# Substitutions in a nanobody directed at ribosomal protein bL17

Target, large ribosomal subunit protein bL17: MKHGKVHRKLNRTAEHRKAMFANMCAALIKHEQIVTTLPKAKELRPIVEKLVTLGKKGGLDKRRQAIAEMRDIEQVKKLFDVLAPRYKDRNGGYTRIIKAGFRYGDNAAMAVIEFVDRDEDAKGRDSGPTQDNSEAEAA

Starting nanobody: QLQLVESGGGLVQAGGSLRLSCTASGSAYAIGWFRQGPGKEREFVAYIEIKNGKTYYADSVKGRFTISRDNAKNTLYLQMNSLKSEDTAVYYCAALIEAPYYFKIVWGKGTRVTVSS

A model of the two together, with the target as the first chain:
């Protein structure tokens, strides 16, 4: 039998996991604070801190790399235009993890992951610059 | 939009009791309390899952604090007994709103509790 079903299974699982972390990165950038399981928060932290470092380096190639990772152009704009300038003088350690008890069903350890010096007005809403959708820029 | 309004903070002597209230407008997966003491990180205190009523407590408050909810008033309570100086903090009501891979967390503005002597 020449079924590569194990590899296809792993590819779907890997793609689903990649999409999950892209979504969570975008959510963390948008809200500056989210709650998830402690293992997911610990795994998310290096991913999002790498993205902040890309934003601090700047340039079109770094922006394209961030878009490929996050698949969310709006939050990449916020990453580069808002978060990166905020952390320009900090060398790593842009996020913090706070333990937040356990979930009943699966007893998963829960955690708050947040940006240090976060915008507290971002909770539950978009805190980045208003997306400019004007087509009327003078030629 | 979920809104959270805390009340009940104040000054209390060690060994005393205090009850915090949080009025919530809207629905959530869970509602609870965090606190932040002077020079400390914000820490989990207690929460209740709305659908099943299950409660969770940080080890540091187990047996002394009780979380409860009055569904008719949409009010969350934190009964704090046998208070210690280390319980001095700003107490924040917090609500978790479910999303596919994470929860959003919404905070109240906080209510200060000071435990003296």
């Amino acid at each position: 039998m020449k079924h590569g079903k194990v590899h296809r299974k792993l590819n779907r699982t890997a793609e689903h996991r990649k999409a999950m972390f892209a979504n969570m990165c975008a959510a963390l950038i948008k809200h500056e604070q989210i709650v998830t399981t402690l293992p997911k928060a610990k795994e998310l932290r290096p991913i999002v801190e790498k993205l902040v470092t890309l934003g601090k380096k700047g340039g079109l190639d770094k922006r394209r790399q961030a878009i490929a990772e996050m698949r969310d152009i709006e939050q990449v704009k916020k990453l580069f235009d808002v978060l990166a300038p905020r952390y320009k003088d900090r060398n790593g350690g842009y996020t913090r993890i706070i333990k937040a008890g356990f979930r009943y069903g699966d007893n998963a350890a829960m955690a708050v992951i947040e940006f240090v010096d976060r915008d507290e007005d971002a909770k539950g809403r978009d805190s980045g610059p208003t997306q400019d959708n004007s087509e009327a820029e003078a030629a | 939009q979920l809104q959270l309004v805390e009340s009940g903070g104040g000054l209390v002597q060690a060994g005393g009791s205090l009850r915090l209230s949080c009025t919530a407008s809207g629905s959530a997966y869970a509602i609870g309390w965090f606190r932040q003491g002077p020079g400390k990180e914000r820490e989990f205190v207690a929460y209740i899952e709305i659908k099943n009523g299950k409660t969770y407590y940080a080890d540091s408050v187990k047996g002394r604090f009780t979380i409860s909810r009055d569904n008719a008033k949409n009010t969350l309570y934190l009964q704090m007994n046998s208070l210690k100086s280390e319980d001095t903090a700003v107490y924040y009501c917090a609500a978790l709103i479910e999303a596919p891979y994470y929860f959003k967390i919404v905070w109240g503005k906080g209510t200060r509790v000071t435990v003296s002597s």

Residues are numbered sequentially along each chain, without an antibody numbering scheme. None of these binders was made or assayed, and all structures and binding outcomes were computed.

The site combined a helical surface with neighboring strands. The binder's CDR3 loop laid Tyr101 against target Met20, Asn23 and Met24, and Tyr102 against target Ala27 and Ile34, while its Phe103 paired backbone to backbone with target Val35. Binder Phe34, Phe44, Tyr47, Glu49 and Tyr56 met the target segment from Ala100 to Tyr104. Each step altered the incumbent, meaning the best binder so far.

## The helical surface and neighboring strands

Step 1 changed tyrosine 56 to glycine, tyrosine 101 to tryptophan, tyrosine 102 to serine and phenylalanine 103 to tyrosine. Relative to the incumbent, the predicted interaction was weaker. Binder Gly56 lost contact with target Phe102, Ser102 only grazed target Ala27 and Ile34, and the pose shifted. Removing these rings may have outweighed the added reach of binder Trp101 to target His16.

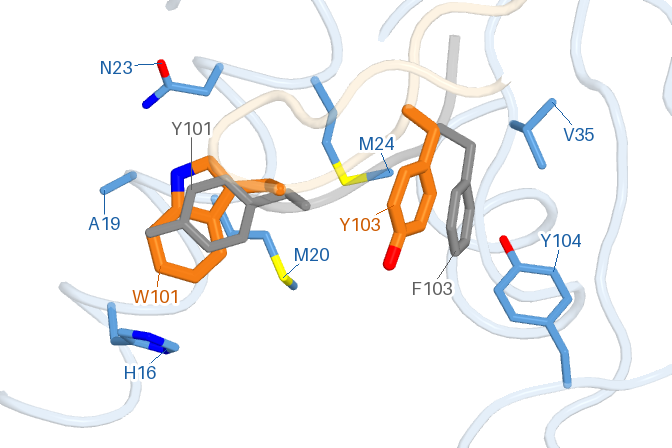
Binder tyrosine 101 to tryptophan and phenylalanine 103 to tyrosine, with old side chains gray, new ones orange and target residues, including His16, Met20 and Val35, blue. Dashes in these pictures mark polar contacts in a single prediction; the text counts only contacts that most of the models share.

Step 2 changed tyrosine 47 to isoleucine, tyrosine 56 to tryptophan, tyrosine 101 to methionine and tyrosine 102 to threonine. Against the incumbent, this set lost heavily on predicted binding. Binder Ile47 lacked tyrosine's hydrogen bond to the target Phe102 backbone, and Met101 retained only target Met20. In the shifted pose, binder Thr102 hydrogen-bonded to the target Val35 backbone, but new contacts apparently could not replace aromatic coverage of the helix.

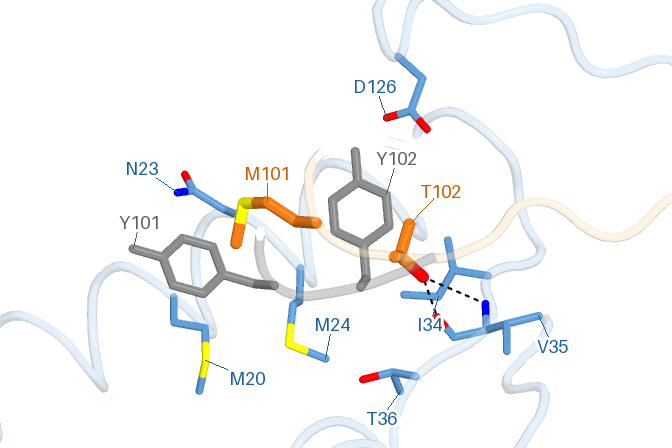
Binder tyrosine 102 to threonine and tyrosine 101 to methionine, with target Met20, Met24, Ile34 and Val35.

Step 3 changed tyrosine 47 to proline and leucine 96 to lysine, and the computed verdict was an impaired binder. Binder Pro47 lost target Phe102, and Lys96 lost target Val35. Proline can distort a strand and lysine suits a nonpolar contact poorly, so either could have been responsible. The repositioned binder gained a salt bridge from its Glu41 to target Arg96, which did not compensate.

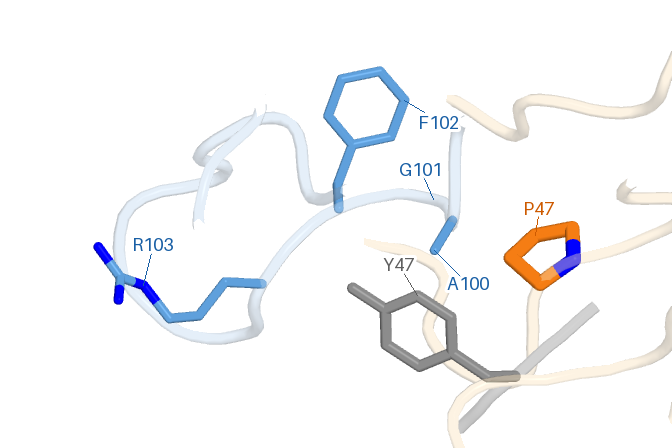
Binder tyrosine 47 to proline, with target Ala100 through Arg103.

Step 4, tyrosine 101 to lysine with phenylalanine 103 to tryptophan, was predicted to be highly unfavorable for binding. The variant could not be placed reliably on the target, so contacts offered no explanation. A charge beside the target methionines and excess bulk near target Val35 were both plausible causes.

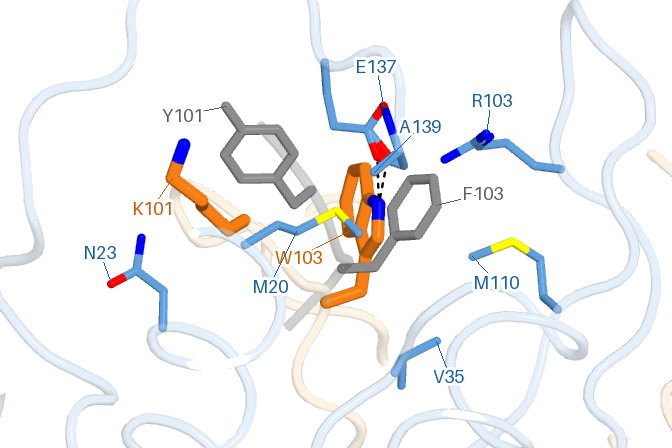
Binder phenylalanine 103 to tryptophan and tyrosine 101 to lysine, with target Met20, Asn23, Val35 and Met110.

## CDR2 and the surroundings of target Tyr104

Step 5 changed lysine 51 to alanine, leaving predicted binding about on par with the incumbent. The pose moved, but neither side chain made a lasting contact with the target.

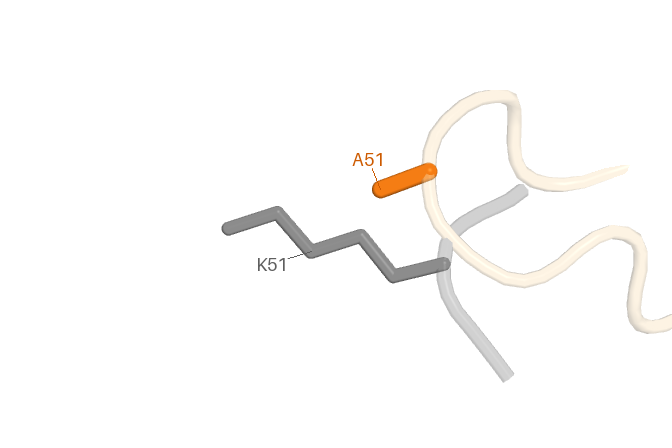
Binder lysine 51 to alanine, with no target residue near enough to draw.

Step 6 changed tyrosine 29 to aspartate, glutamate 49 to tyrosine, tyrosine 56 to aspartate and tyrosine 102 to asparagine. As a result, predicted affinity fell. Binder Tyr49 lay against target Arg103 and Tyr104, while position 29 remained out of contact. Binder Asp56 exchanged packing against target Phe102 for a hydrogen bond to its backbone, and binder Asn102 no longer reached target Ala27. Small polar groups again seemed poor replacements for rings.

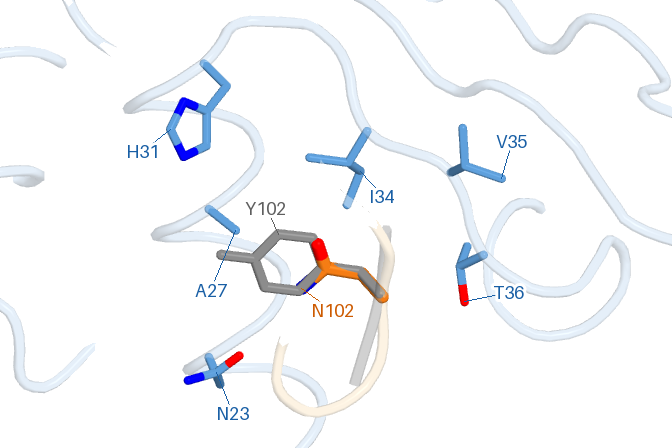
Binder tyrosine 102 to asparagine, with target Ala27, His31 and Ile34.

Step 7, asparagine 52 to tyrosine, made the modelled interaction neither appreciably stronger nor weaker. The new ring met target Tyr104, where asparagine had no persistent contact, but this brought no evident benefit. The starting design remained the incumbent.

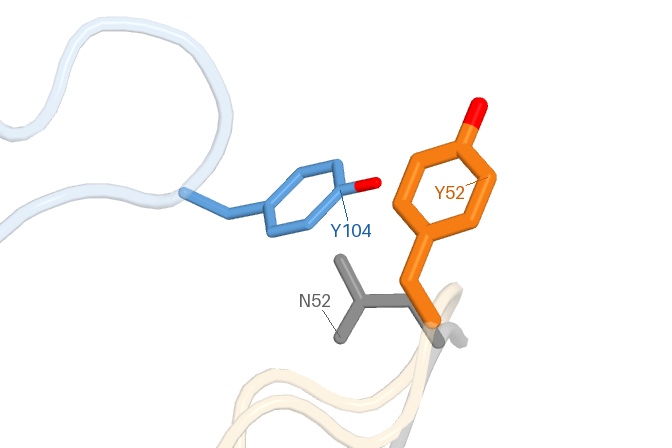
Binder asparagine 52 to tyrosine, with target Tyr104.

## CDR3 and the target surface around His31 and Val35

Step 8 changed lysine 104 to leucine, which won against the incumbent on predicted binding. Both side chains rested against target His31, and neighboring binder Ile105 gained a backbone hydrogen bond to target Lys123. Removing a positive charge near that lysine may have eased its approach. Leu104 was carried forward.

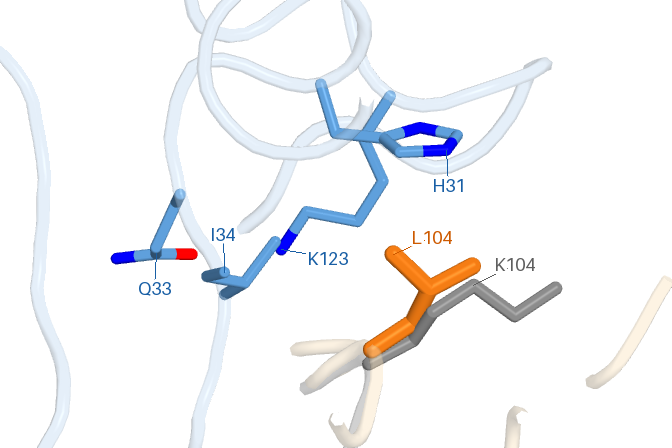
Binder lysine 104 to leucine, with target His31, Gln33 and Lys123.

Step 9 changed tyrosine 47 to phenylalanine, leucine 96 to tryptophan, tyrosine 101 to serine and isoleucine 105 to glutamine. The predicted verdict was a severely impaired binder. Binder Ser101 covered less of the helix, Trp96 left target Val35 for Phe102, and Gln105 lost target Gln33 and Lys123. As the pose shifted, the unchanged binder residues Phe44, Tyr56 and Phe103 also lost packing, suggesting disruption across the interface.

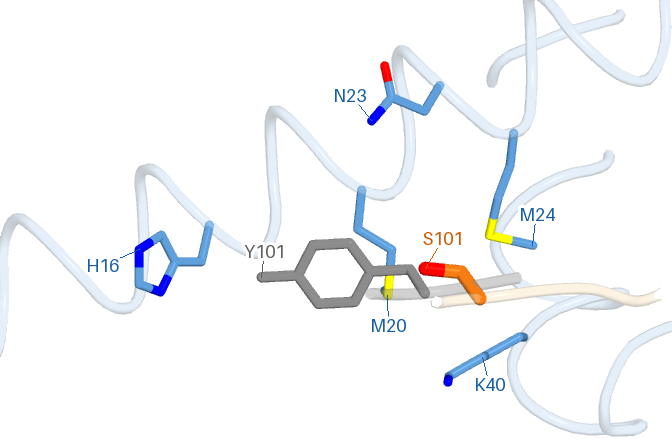
Binder tyrosine 101 to serine, with target His16, Met20, Asn23 and Met24.

## Target Phe102 to Tyr104 and the Asp126 loop

Step 10, glutamate 49 to tryptophan with phenylalanine 103 to tyrosine, was favorable for computed binding. In the incumbent, binder Glu49 had only skimmed target Phe102, Arg103 and Tyr104. Trp49 lay against this whole stretch and hydrogen-bonded to the target Phe102 backbone, as befits a broad ring bearing a donor. Elsewhere, binder Phe34 gained contact with target Val112, Lys51 with target Tyr104, and Tyr56 with target Asn107. Binder Tyr103 kept phenylalanine's contacts, which pointed toward tryptophan as the cause, although neither substitution was tried alone. Both were retained.

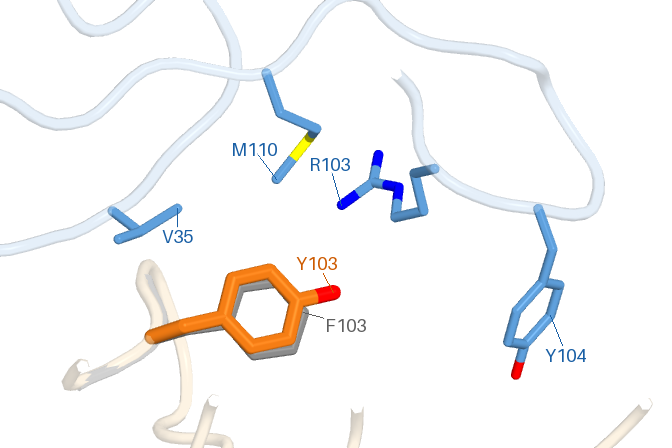
Binder phenylalanine 103 to tyrosine, with target Val35, Arg103, Tyr104 and Met110.

Step 11 changed asparagine 52 to serine, and the binder was expected to be roughly on par with the incumbent. Serine preserved the contact with target Tyr104, while binder Tyr29 and Lys51 lost theirs at little apparent cost. The substitution was not adopted at this step.

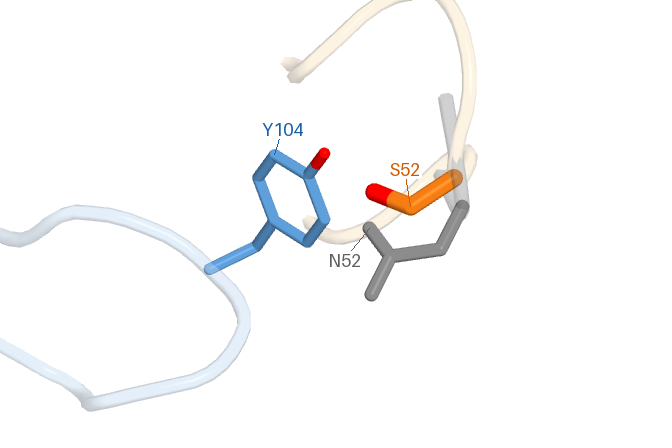
Binder asparagine 52 to serine, with target Tyr104.

Step 12 combined asparagine 52 to serine, threonine 55 to isoleucine, isoleucine 97 to leucine and alanine 99 to arginine. The result was a gain in predicted affinity. Binder Arg99 hydrogen-bonded to the backbone of target Asp126, a loop residue that alanine had not reached. Binder Leu97 brushed target Ser127 and Gly128, Ile55 made no stable contact, and Ser52 stayed against target Tyr104. Serine alone had been neutral, and arginine's long reach offered a plausible but unisolated explanation. All four substitutions entered the incumbent.

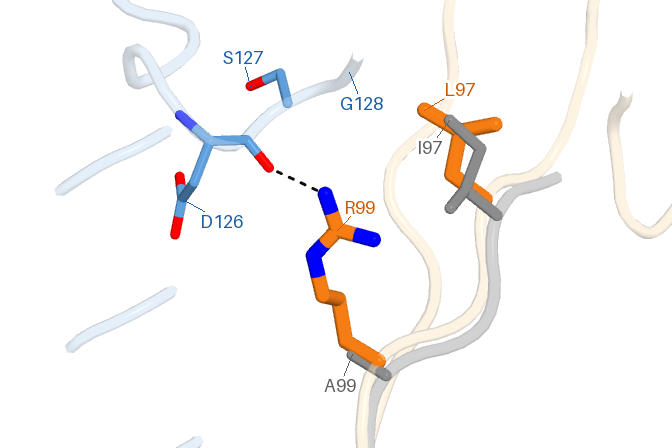
Binder isoleucine 97 to leucine and alanine 99 to arginine, with target Asp126, Ser127 and Gly128.

## The binder's framework face and CDR3

Step 13, tyrosine 47 to glutamine with serine 52 to methionine, left the predicted interaction about as strong as the incumbent's and was not retained. Binder Met52 remained against target Tyr104, while Gln47 lost hydrogen bonds to the target backbone at Ala100 and Phe102. Those bonds appeared dispensable here, unless methionine offset their loss.

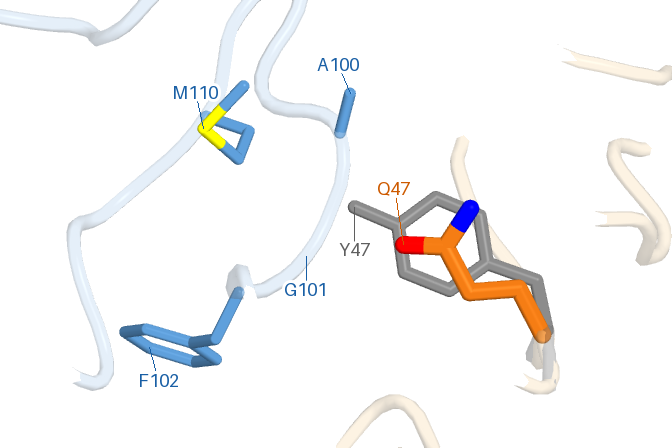
Binder tyrosine 47 to glutamine, with target Ala100, Gly101, Phe102 and Met110.

Step 14 changed tryptophan 49 to lysine and tyrosine 102 to valine, and lost to the incumbent by a wide margin in computed binding. Binder Lys49 gave up tryptophan's hold on target Phe102, Arg103 and Tyr104, perhaps partly through repulsion by the arginine. Binder Val102 still met target Ala27 and Ile34 and added Met24, but the pose shifted and binder Phe34 lost target Val112. The missing tryptophan seemed the likelier cause, though valine could have contributed.

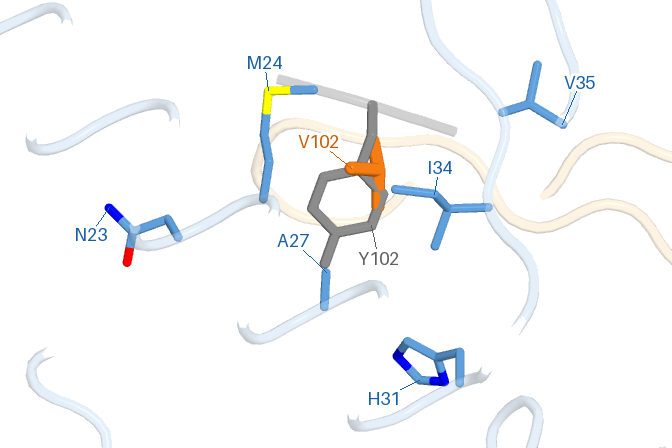
Binder tyrosine 102 to valine, with target Met24, Ala27 and Ile34.

Step 15 changed tyrosine 47 to asparagine, leucine 96 to glycine, leucine 104 to asparagine and valine 106 to phenylalanine. The modelled verdict was impaired binding. Binder Asn47 lost the hydrogen bonds to the target backbone, and Gly96 no longer touched target Val35. Binder Asn104 kept target His31 and hydrogen-bonded to target Lys123, while Phe106, like valine, scarcely reached target Ser127. Because step 13 had tolerated a similar loss at position 47, the removal of binder Leu96 or Leu104 was more suspect.

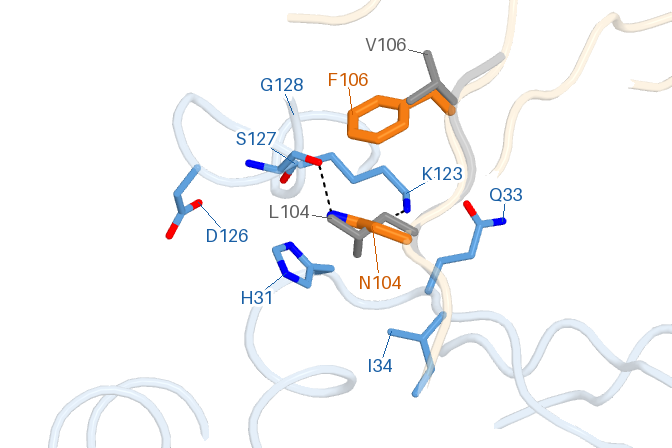
Binder leucine 104 to asparagine and valine 106 to phenylalanine, with target His31, Lys123 and Ser127.

## The interface as a whole

The best design was the incumbent from step 12, which was predicted to bind far better than the start and had a confidently modelled interface. It carried Trp49, Ser52, Ile55, Leu97, Arg99, Tyr103 and Leu104.

Final sequence: QLQLVESGGGLVQAGGSLRLSCTASGSAYAIGWFRQGPGKEREFVAYIWIKSGKIYYADSVKGRFTISRDNAKNTLYLQMNSLKSEDTAVYYCAALLERPYYYLIVWGKGTRVTVSS

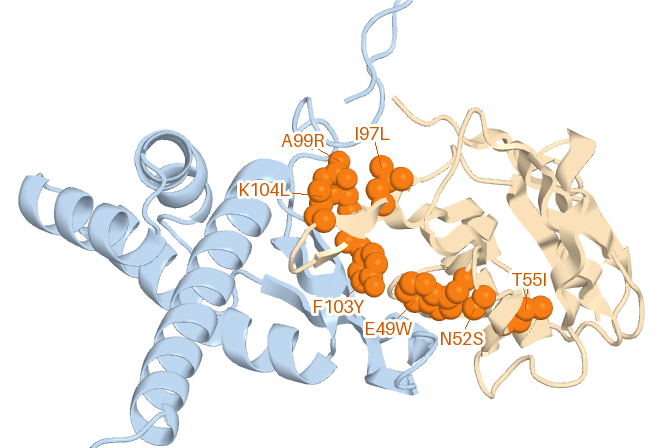
The final complex, with the target pale blue, the binder pale orange and side chains differing from the start as orange spheres.

The predictions favored broad aromatic and nonpolar coverage of this target. Binder Tyr101 and Tyr102 covered the helical surface and target Ile34. Binder Leu96 and Ile105 met target Val35, whose backbone paired with phenylalanine or tyrosine at binder position 103. Along target Ala100 to Tyr104, the favored binder kept Phe34, Phe44 and Tyr56 and added tryptophan at 49. Near the target loop from Lys123 to Ser127, it had leucine at 104, the only gain isolated by a single substitution, and a long hydrogen-bond donor, arginine, at 99.

Binder positions 51 and 52 tolerated change, as did 47 in one combination. The predictions disfavored sets that replaced binder Tyr101 or Tyr102, removed Leu96, or put lysine at 49, although these changes were only ever tried alongside others. New hydrogen bonds or salt bridges did not rescue variants that had given up this central packing.